Biochemist: What surface of the target, a UPF0033 domain-containing protein, does this antibody Fv cover?

Target: MDCTQLRCPMPIVKLSRELKQMTTGQTLAVEASDPAFASDVRAWVRTMGYELLEFTEGPVKKAVIRKP

Starting Fv: VH: EVKLVESGGGLVQPGGSLKLSCAASGITVSSSYMSWVRQTPEKRLEWVAYIRKDGDYTYYPDTVKGRFTISRDNAKNSLYLQMSSLRSEDTAMYYCARDYLDLEYGLYIDVWGAGTTVTVSS VL: DIQMTQSPSSLSASLGGKVTITCKASQDIDGYIAWYQHKPGKGPRLLIQYGSDLQPDIPSRFTGSGSGRDYSFSISNLEPEDIAIYYCLQMLTYYTFGGGTQLEIK

Backbone model:
């Protein structure tokens, strides 16, 4: 999922909708560029009870999320 | 009831500065997404500033970047727009706005103030 | 940047009639569009969010539809209170408003 052109919190909105359509144990990789994405995705996975398997910092940030 | 009241508009010369204020009630500004939007004399709406609910990041279109600064005062429950290096093209009605986040439907403006007029003229 | 092309720029219609306003986005916006009514001396008023979701206090004679890049907004059973400027807003990435449509009623 490429969210590199989106302003936060829109990457969270998009990934939230996608994960609702997925089944338990599936993973989603998300790329975003907004500097707030790191804090947004960490807060979201904590609140929703999802697993953040990987997070890569940089100009393009990458999160790998598993649906529990 | 959410209510937003803008003030601080007026007549200013090109190159001048002006600070707009927005007093809020029914919401807590320090935990809200908020924007400034302007309506030009040609009746076009243009977004000009956005501040995240956490306050750590602010966003601007290229047309005002470097000249406009959005900020807030948590003690006064108020939002501000500091404008500098003003141009005639900045003449508009300026609206304070609350952005509502729906995780299904996105981030959109649900409440606007009545606006304050800025006129940039020599 | 996403461009929003709103048509027409002005409309004139009779009481009790129906009008349709369109917005075309320069790229797919996945339903992330809202519609606003703006009257003099007041702030804009949100009518419809996310393509078609009517706000609680807005009459059902206001409708929104569309998908992808092409969106429509209609007002049926026109009333004098409907004289206003109407705007679309895309909110997929930042905000871009359509150019506005002035509605007049004869």
């Amino acid at each position: 999922m490429d969210c590199t052109q989106l302003r936060c919190p829109m990457p969270i909105v998009k990934l939230s909708r996608e994960l609702k359509q997925m089944t338990t144990g599936q993973t989603l990789a998300v790329e975003a560029s907004d500097p707030a994405f790191a804090s947004d995705v960490r807060a979201w996975v904590r609140t929703m009870g999802y697993e953040l398997l990987e997070f890569t910092e940089g100009p393009v940030k990458k999160a790998v999320i598993r649906k529990p | 009831e959410v209510k937003l009241v803008e003030s601080g508009g007026g007549l200013v010369q090109p190159g001048g500065s002006l600070k707009l204020s927005c007093a809020a009630s029914g919401i807590t500004v320090s935990s809200s997404y908020m924007s400034w939007v302007r309506q030009t004399p040609e009746k076009r709406l243009e977004w000009v500033a956005y501040i995240r609910k956490d306050g750590d990041y602010t966003y601007y279109p290229d047309t005002v970047k470097g000249r406009f600064t959005i900020s807030r005062d948590n003690a006064k429950n108020s939002l501000y727009l500091q404008m500098s290096s003003l141009r005639s093209e900045d003449t508009a009605m300026y609206y304070c706005a609350r952005d509502y986040l729906d995780l299904e439907y996105g981030l959109y403006i649900d409440v606007w103030g009545a606006g304050t007029t800025v006129t940039v003229s020599s | 940047d996403i461009q929003m092309t709103q048509s027409p720029s002005s409309l004139s219609a009779s009481l009790g009639g129906k009008v349709t306003i369109t917005c075309k986005a320069s790229q797919d916006i996945d339903g992330y569009i809202a519609w606003y009514q703006h009257k003099p001396g007041k702030g804009p008023r949100l009518l419809i969010q996310y393509g078609s979701d009517l706000q609680p206090d807005i009459p059902s004679r206001f409708t929104g539809s569309g998908s992808g890049r092409d969106y429509s907004f209609s007002i049926s059973n026109l009333e004098p209170e409907d004289i206003a400027i109407y705007y679309c807003l895309q909110m997929l990435t930042y905000y871009t408003f359509g150019g506005g449509t002035q509605l007049e009623i004869k």

Structural biologist: It covers the loop from Q5 to P9, the following helix out to K20, and a neighbouring patch from D34 to D40. Target residues have no prefix, while H: and L: mark the antibody's heavy and light chains, each numbered sequentially. Every structure and binding outcome here is a prediction, and nothing is measured.

Biochemist: Does binding get worse or better with the first step, H:D102E in CDR-H3?

Structural biologist: Most likely neither, by the prediction. The aspartate only grazes V13, and the longer glutamate finds no lasting partner. The starting Fv remains the best design so far.

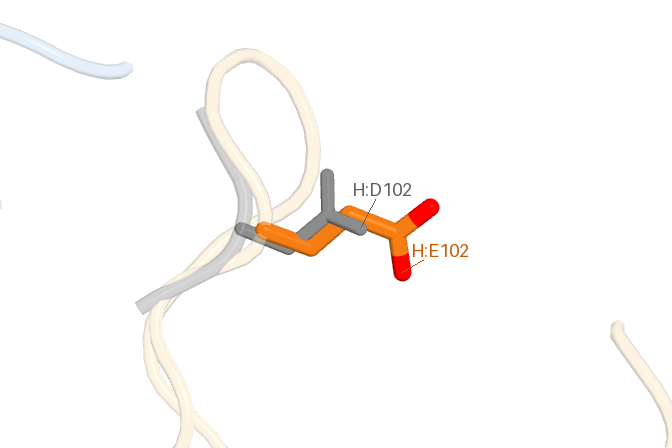
H:D102E, with no target residue near enough to draw; close-ups show old side chains in gray, new ones in orange and target residues in blue. Here and below, any dashes link polar atoms that lie close in one sampled model; only those that persist from model to model count as bonds in the text.

Biochemist: With H:Y33I in CDR-H1, does the binder become less sticky?

Structural biologist: Yes, it is predicted to. Tyrosine rests against P9, and isoleucine loses that contact. Aromatic faces pair well with proline rings, which a shorter, branched side chain probably cannot imitate here.

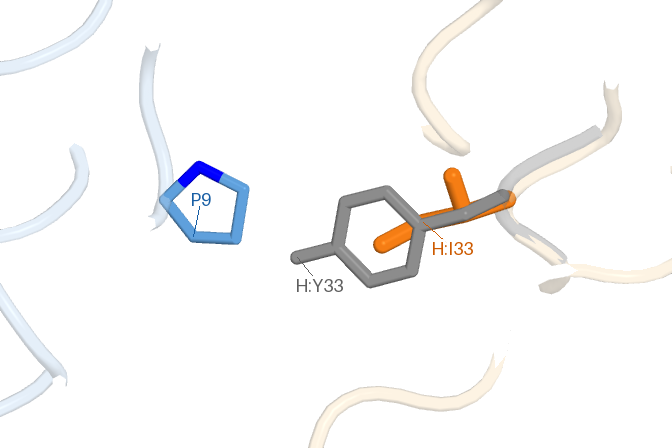
H:Y33I with target P9.

Biochemist: Should H:T58A in CDR-H2 be avoided?

Structural biologist: Not necessarily; it is predicted to be neutral. Neither side chain holds on to the target. Other residues gain contact with C8 and lose some with R7 and Q5, for no net benefit, so we keep threonine.

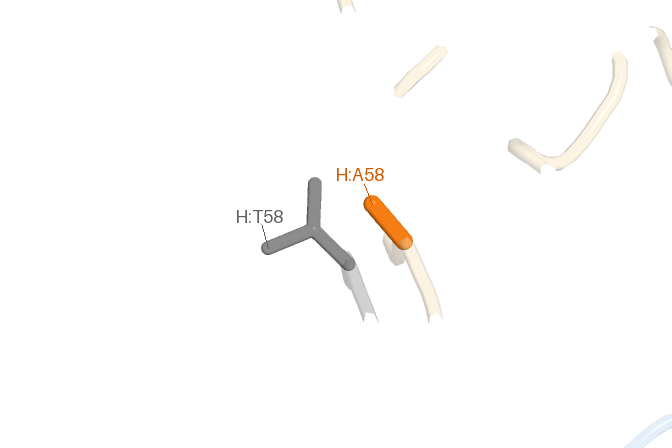
H:T58A, with no target residue near enough to draw.

Biochemist: Is binding worse or better with H:Y50W and H:Y59P, both in CDR-H2?

Structural biologist: Far worse, the model suggests. Tryptophan lies against C8 but gives up H:Y50's hydrogen bond to the C8 backbone and its contact with R7. Proline loses H:Y59's packing against R7 and D34, along with its hydrogen bond to D34. Either loss could be responsible.

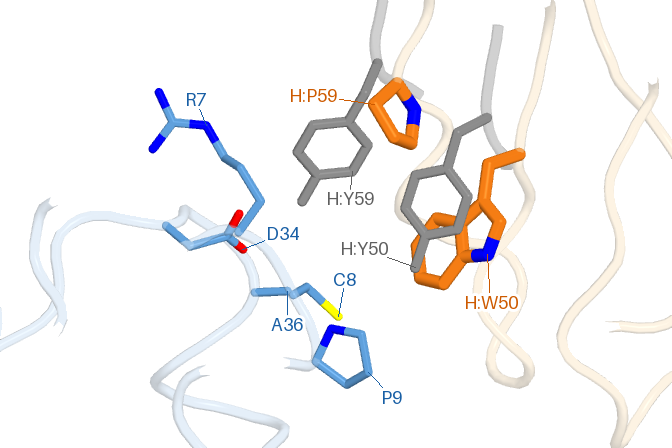
H:Y50W and H:Y59P with target R7, C8, P9, D34 and A36.

Biochemist: Do H:Y50R and H:Y59I, plus H:L101A and H:L107Y in CDR-H3, make it less sticky?

Structural biologist: Yes, much less, as predicted. The model cannot place this variant reliably, so its contacts are unknown. The original tyrosines hold the loop around R7 and both leucines meet P9, so one small region may be losing too much support at once.

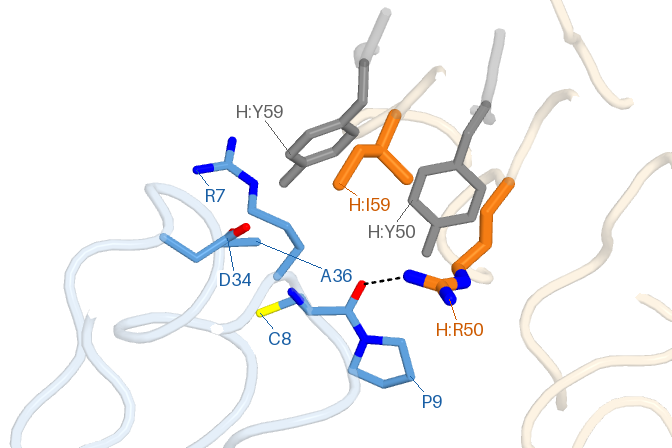
H:Y50R and H:Y59I with target R7, C8, P9, D34 and A36.

Biochemist: Should we avoid H:R52K in CDR-H2 together with L:D53E in CDR-L2?

Structural biologist: No, the pair boosts predicted binding and becomes the best design so far. Lysine keeps arginine's salt bridge to D40 and contact with A36, and also meets C8, as H:Y33 and H:Y59 now do. H:D54 no longer sits near the like-charged D40, while H:Y50 leaves R7. L:53 has no stable contact either way. Similar shifts appear in the neutral steps, so the cause is uncertain, and neither mutation can take sole credit.

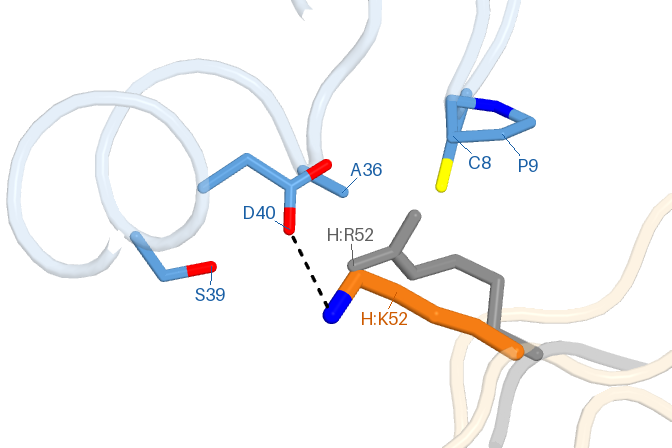
H:R52K with target C8, P9, A36, S39 and D40.

Biochemist: From there, is binding worse or better with H:Y33W, H:D102E, H:G106Y in CDR-H3 and L:Y50M in CDR-L2?

Structural biologist: Far worse, in the prediction, with no trustworthy placement on the target. Before, H:Y33 lies against C8 and P9, H:G106 skims M10 and V13, and L:Y50 both packs against R17 and hydrogen-bonds to it. Larger rings may crowd the interface, and methionine has no hydroxyl, but these effects cannot be separated.

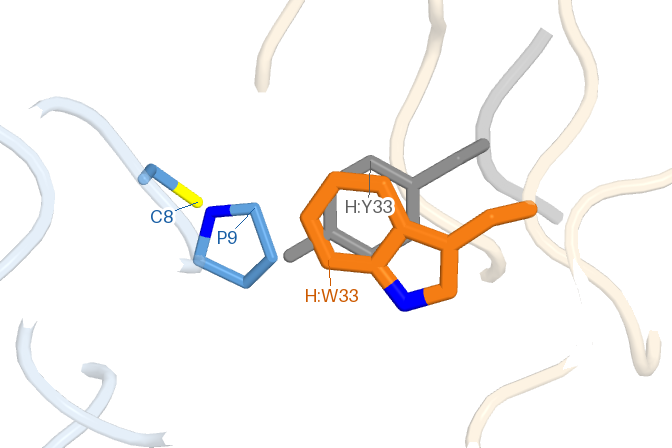
H:Y33W with target C8 and P9.

Biochemist: Does H:Y59P with H:D102E make it less sticky?

Structural biologist: Yes, predicted binding falls sharply. Proline gives up R7, C8 and D34, and glutamate again engages nothing. H:Y57, also in CDR-H2, picks up C8 and a hydrogen bond to D34 but lets go of P35, and H:K52 leaves A36. Since H:D102E alone is neutral in the starting Fv, proline is the likelier cause.

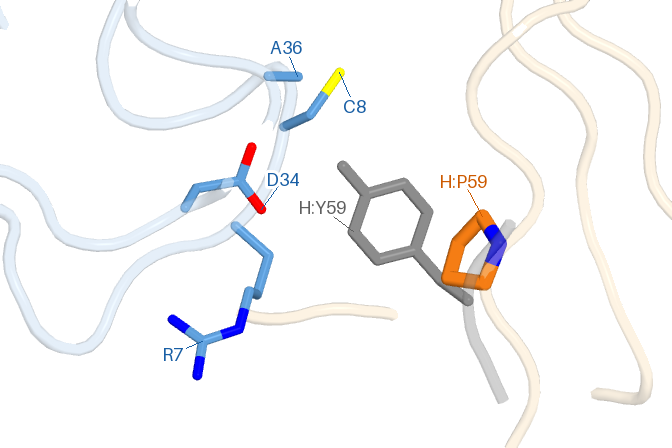
H:Y59P with target R7, C8, D34 and A36.

Biochemist: Should H:Y33N be avoided?

Structural biologist: Yes, expected binding drops steeply. Asparagine holds neither C8 nor P9. H:Y50 also loses its hydrogen bond to the C8 backbone, and H:Y59 its contact with C8. Taken with isoleucine, this suggests that neither a small polar group nor an aliphatic one replaces the ring.

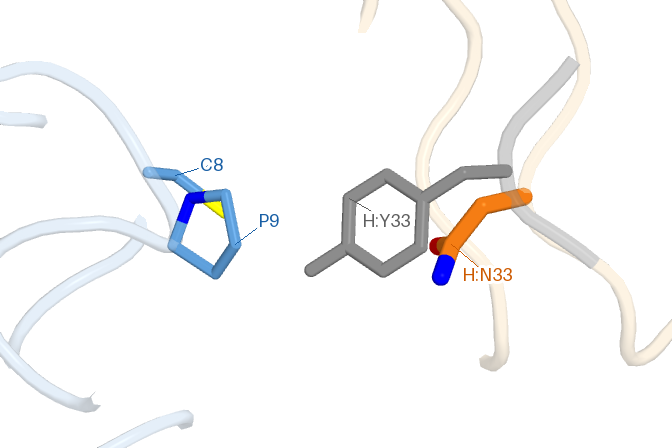
H:Y33N with target C8 and P9.

Biochemist: Is binding worse or better with L:Q55M in CDR-L2 and L:T93M in CDR-L3?

Structural biologist: Most likely neither, as modelled. L:55 stays out of the interface. At L:93, a hydrogen bond to the Q5 backbone gives way to packing against Q5, apparently an even trade. We carry neither forward from this step.

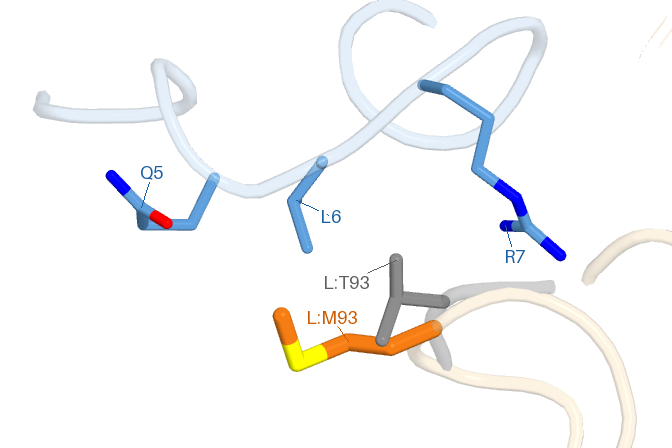
L:T93M with target Q5, L6 and R7.

Biochemist: With H:Y59R alone, is it less sticky?

Structural biologist: Yes, the prediction is weaker binding. Arginine forms a salt bridge with D34 but loses tyrosine's packing against R7, C8 and D34. H:Y57 again shifts from P35 toward C8 and D34, and H:K52 leaves A36. A matching charge seems a poor substitute for a ring that both packs and hydrogen-bonds.

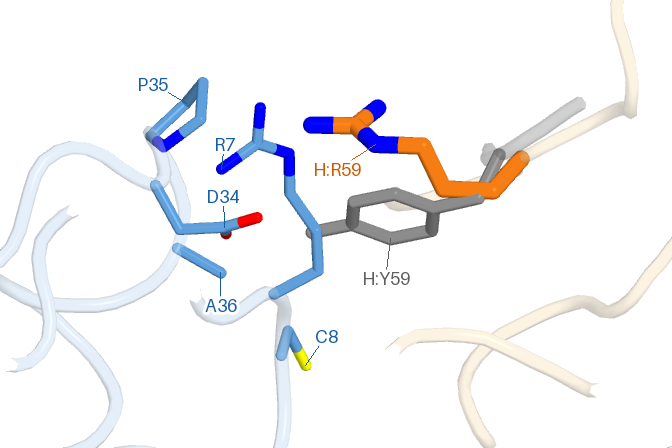
H:Y59R with target R7, C8, D34, P35 and A36.

Biochemist: Should L:M91A in CDR-L3 be avoided?

Structural biologist: No, it improves predicted binding, and this is now the best design so far. Methionine and alanine both only brush M10, so the contacts do not explain the gain. The smaller side chain might let nearby loops settle more comfortably, but that is a guess.

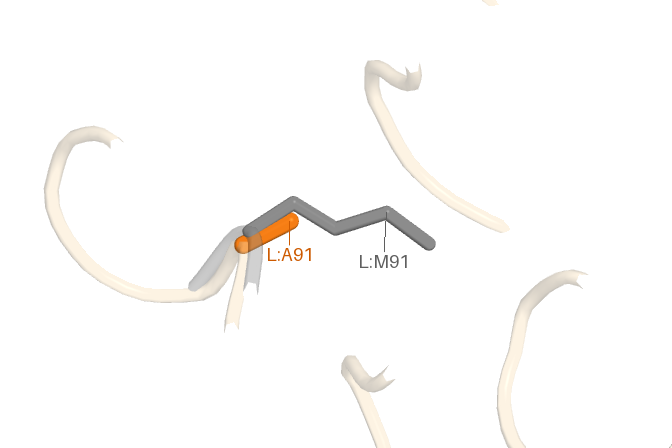
L:M91A, with no target residue near enough to draw.

Biochemist: Is binding worse or better with H:L103Y in CDR-H3, L:D30E and L:Y32F in CDR-L1, and L:T93M?

Structural biologist: Better, by the prediction, and all four join the best design so far. The leucine at H:103 only skims I12, V13, S16, R17 and W44, whereas tyrosine settles against I12, W44 and M48, a hydrophobic patch well suited to a large ring. L:E30 keeps the salt bridge with K14. L:F32 retains M10 and V13 but drops K14, and L:M93 turns a glancing contact with Q5 into packing. The filled patch is a plausible explanation, though no variant isolates it.

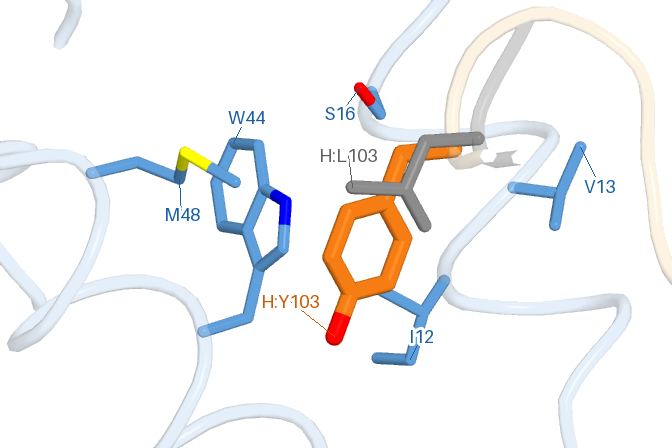
H:L103Y with target I12, V13, S16, W44 and M48.

Biochemist: Do H:D102L and H:E104I, both in CDR-H3, make it less sticky?

Structural biologist: Yes, as computed. Leucine loses the faint contact with V13. Isoleucine keeps the backbone hydrogen bond from H:104 to R17 and adds packing there, but the salt bridge with K20 disappears. This basic stretch of helix probably prefers an acidic partner, although two negative charges go at once.

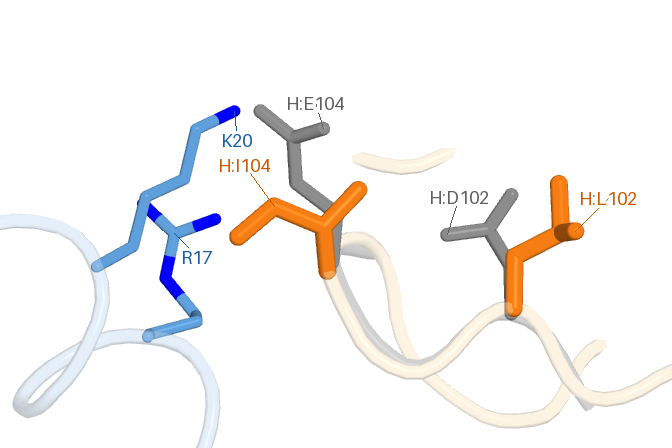
H:E104I and H:D102L with target R17 and K20.

Biochemist: Should we avoid combining H:Y59L, H:D102R, L:E30D and, in CDR-L3, L:Y94N?

Structural biologist: Yes, modelled binding drops. Leucine keeps R7 but loses C8 and D34, although H:Y57 again takes over the hydrogen bond to D34. Asparagine hardly reaches R7, which L:Y94 holds by packing and a hydrogen bond. Arginine finds no partner, and L:D30 still pairs with K14. Removing both tyrosines around R7 is a likely cost, but remains an inference.

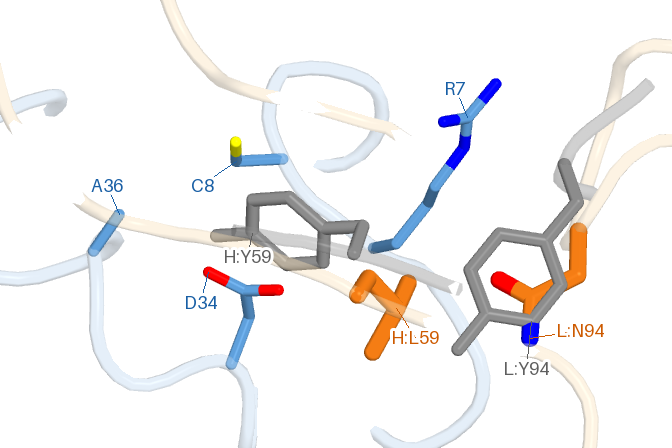
H:Y59L and L:Y94N with target R7, C8, D34 and A36.

Biochemist: Does binding get worse or better with H:G106I?

Structural biologist: Far worse, the model indicates. Glycine skims M10 and V13, and isoleucine only skims V13 and R17. Meanwhile H:Y103 gains a backbone hydrogen bond to S16 but loses M48. Added bulk, or the loss of glycine's backbone freedom, may reshape CDR-H3, which would also fit the earlier variant containing H:G106Y.

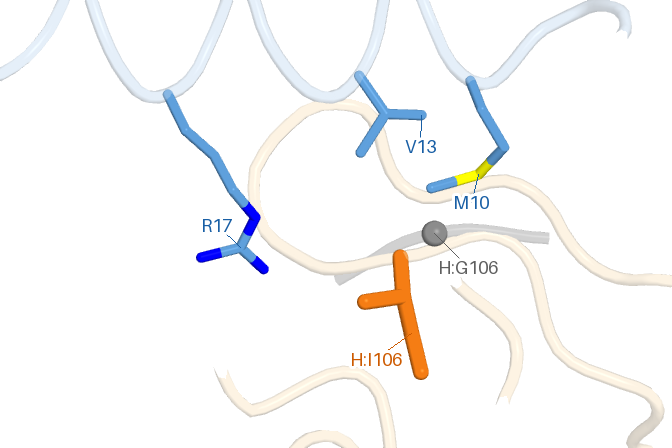
H:G106I with target M10, V13 and R17.

Biochemist: Which design is best overall?

Structural biologist: The one carrying H:R52K, H:L103Y, L:D30E, L:Y32F, L:D53E, L:M91A and L:T93M. It is predicted to bind far better than the starting Fv, with a confidently modelled interface.

Final Fv: VH: EVKLVESGGGLVQPGGSLKLSCAASGITVSSSYMSWVRQTPEKRLEWVAYIKKDGDYTYYPDTVKGRFTISRDNAKNSLYLQMSSLRSEDTAMYYCARDYLDYEYGLYIDVWGAGTTVTVSS VL: DIQMTQSPSSLSASLGGKVTITCKASQDIEGFIAWYQHKPGKGPRLLIQYGSELQPDIPSRFTGSGSGRDYSFSISNLEPEDIAIYYCLQALMYYTFGGGTQLEIK

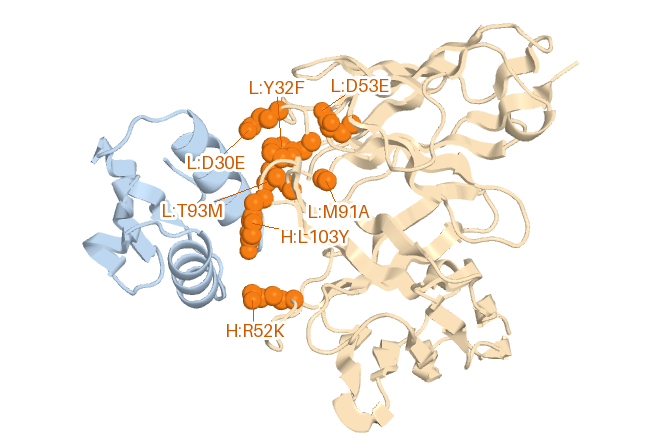
The whole final complex, with the target in pale blue, the binder in pale orange and side chains that differ from the start as orange spheres.

Biochemist: So what does this target want from a binder?

Structural biologist: The predictions favor tyrosines around its R7 to P9 loop. The evidence is clearest for H:Y33, against C8 and P9, and H:Y59, which spans R7, C8 and D34. H:Y50 and L:Y94 add hydrogen bonds, while H:L101 and H:L107 help cover P9.

On the helices, they favor rings against hydrophobic surfaces, with H:Y103 on I12, W44 and M48 and L:F32 on M10 and V13, though these two arrive together. Charges are best matched, with lysine at H:52 for D40 and acids at L:30 and H:104 for K14 and K20. L:Y50 covers R17.

They also favor staying small at the margins, with glycine at H:106 and alanine at L:91. They argue against adding bulk at H:106, replacing the tyrosine at H:33 or H:59, or giving up that tyrosine's packing at H:59 for a salt bridge.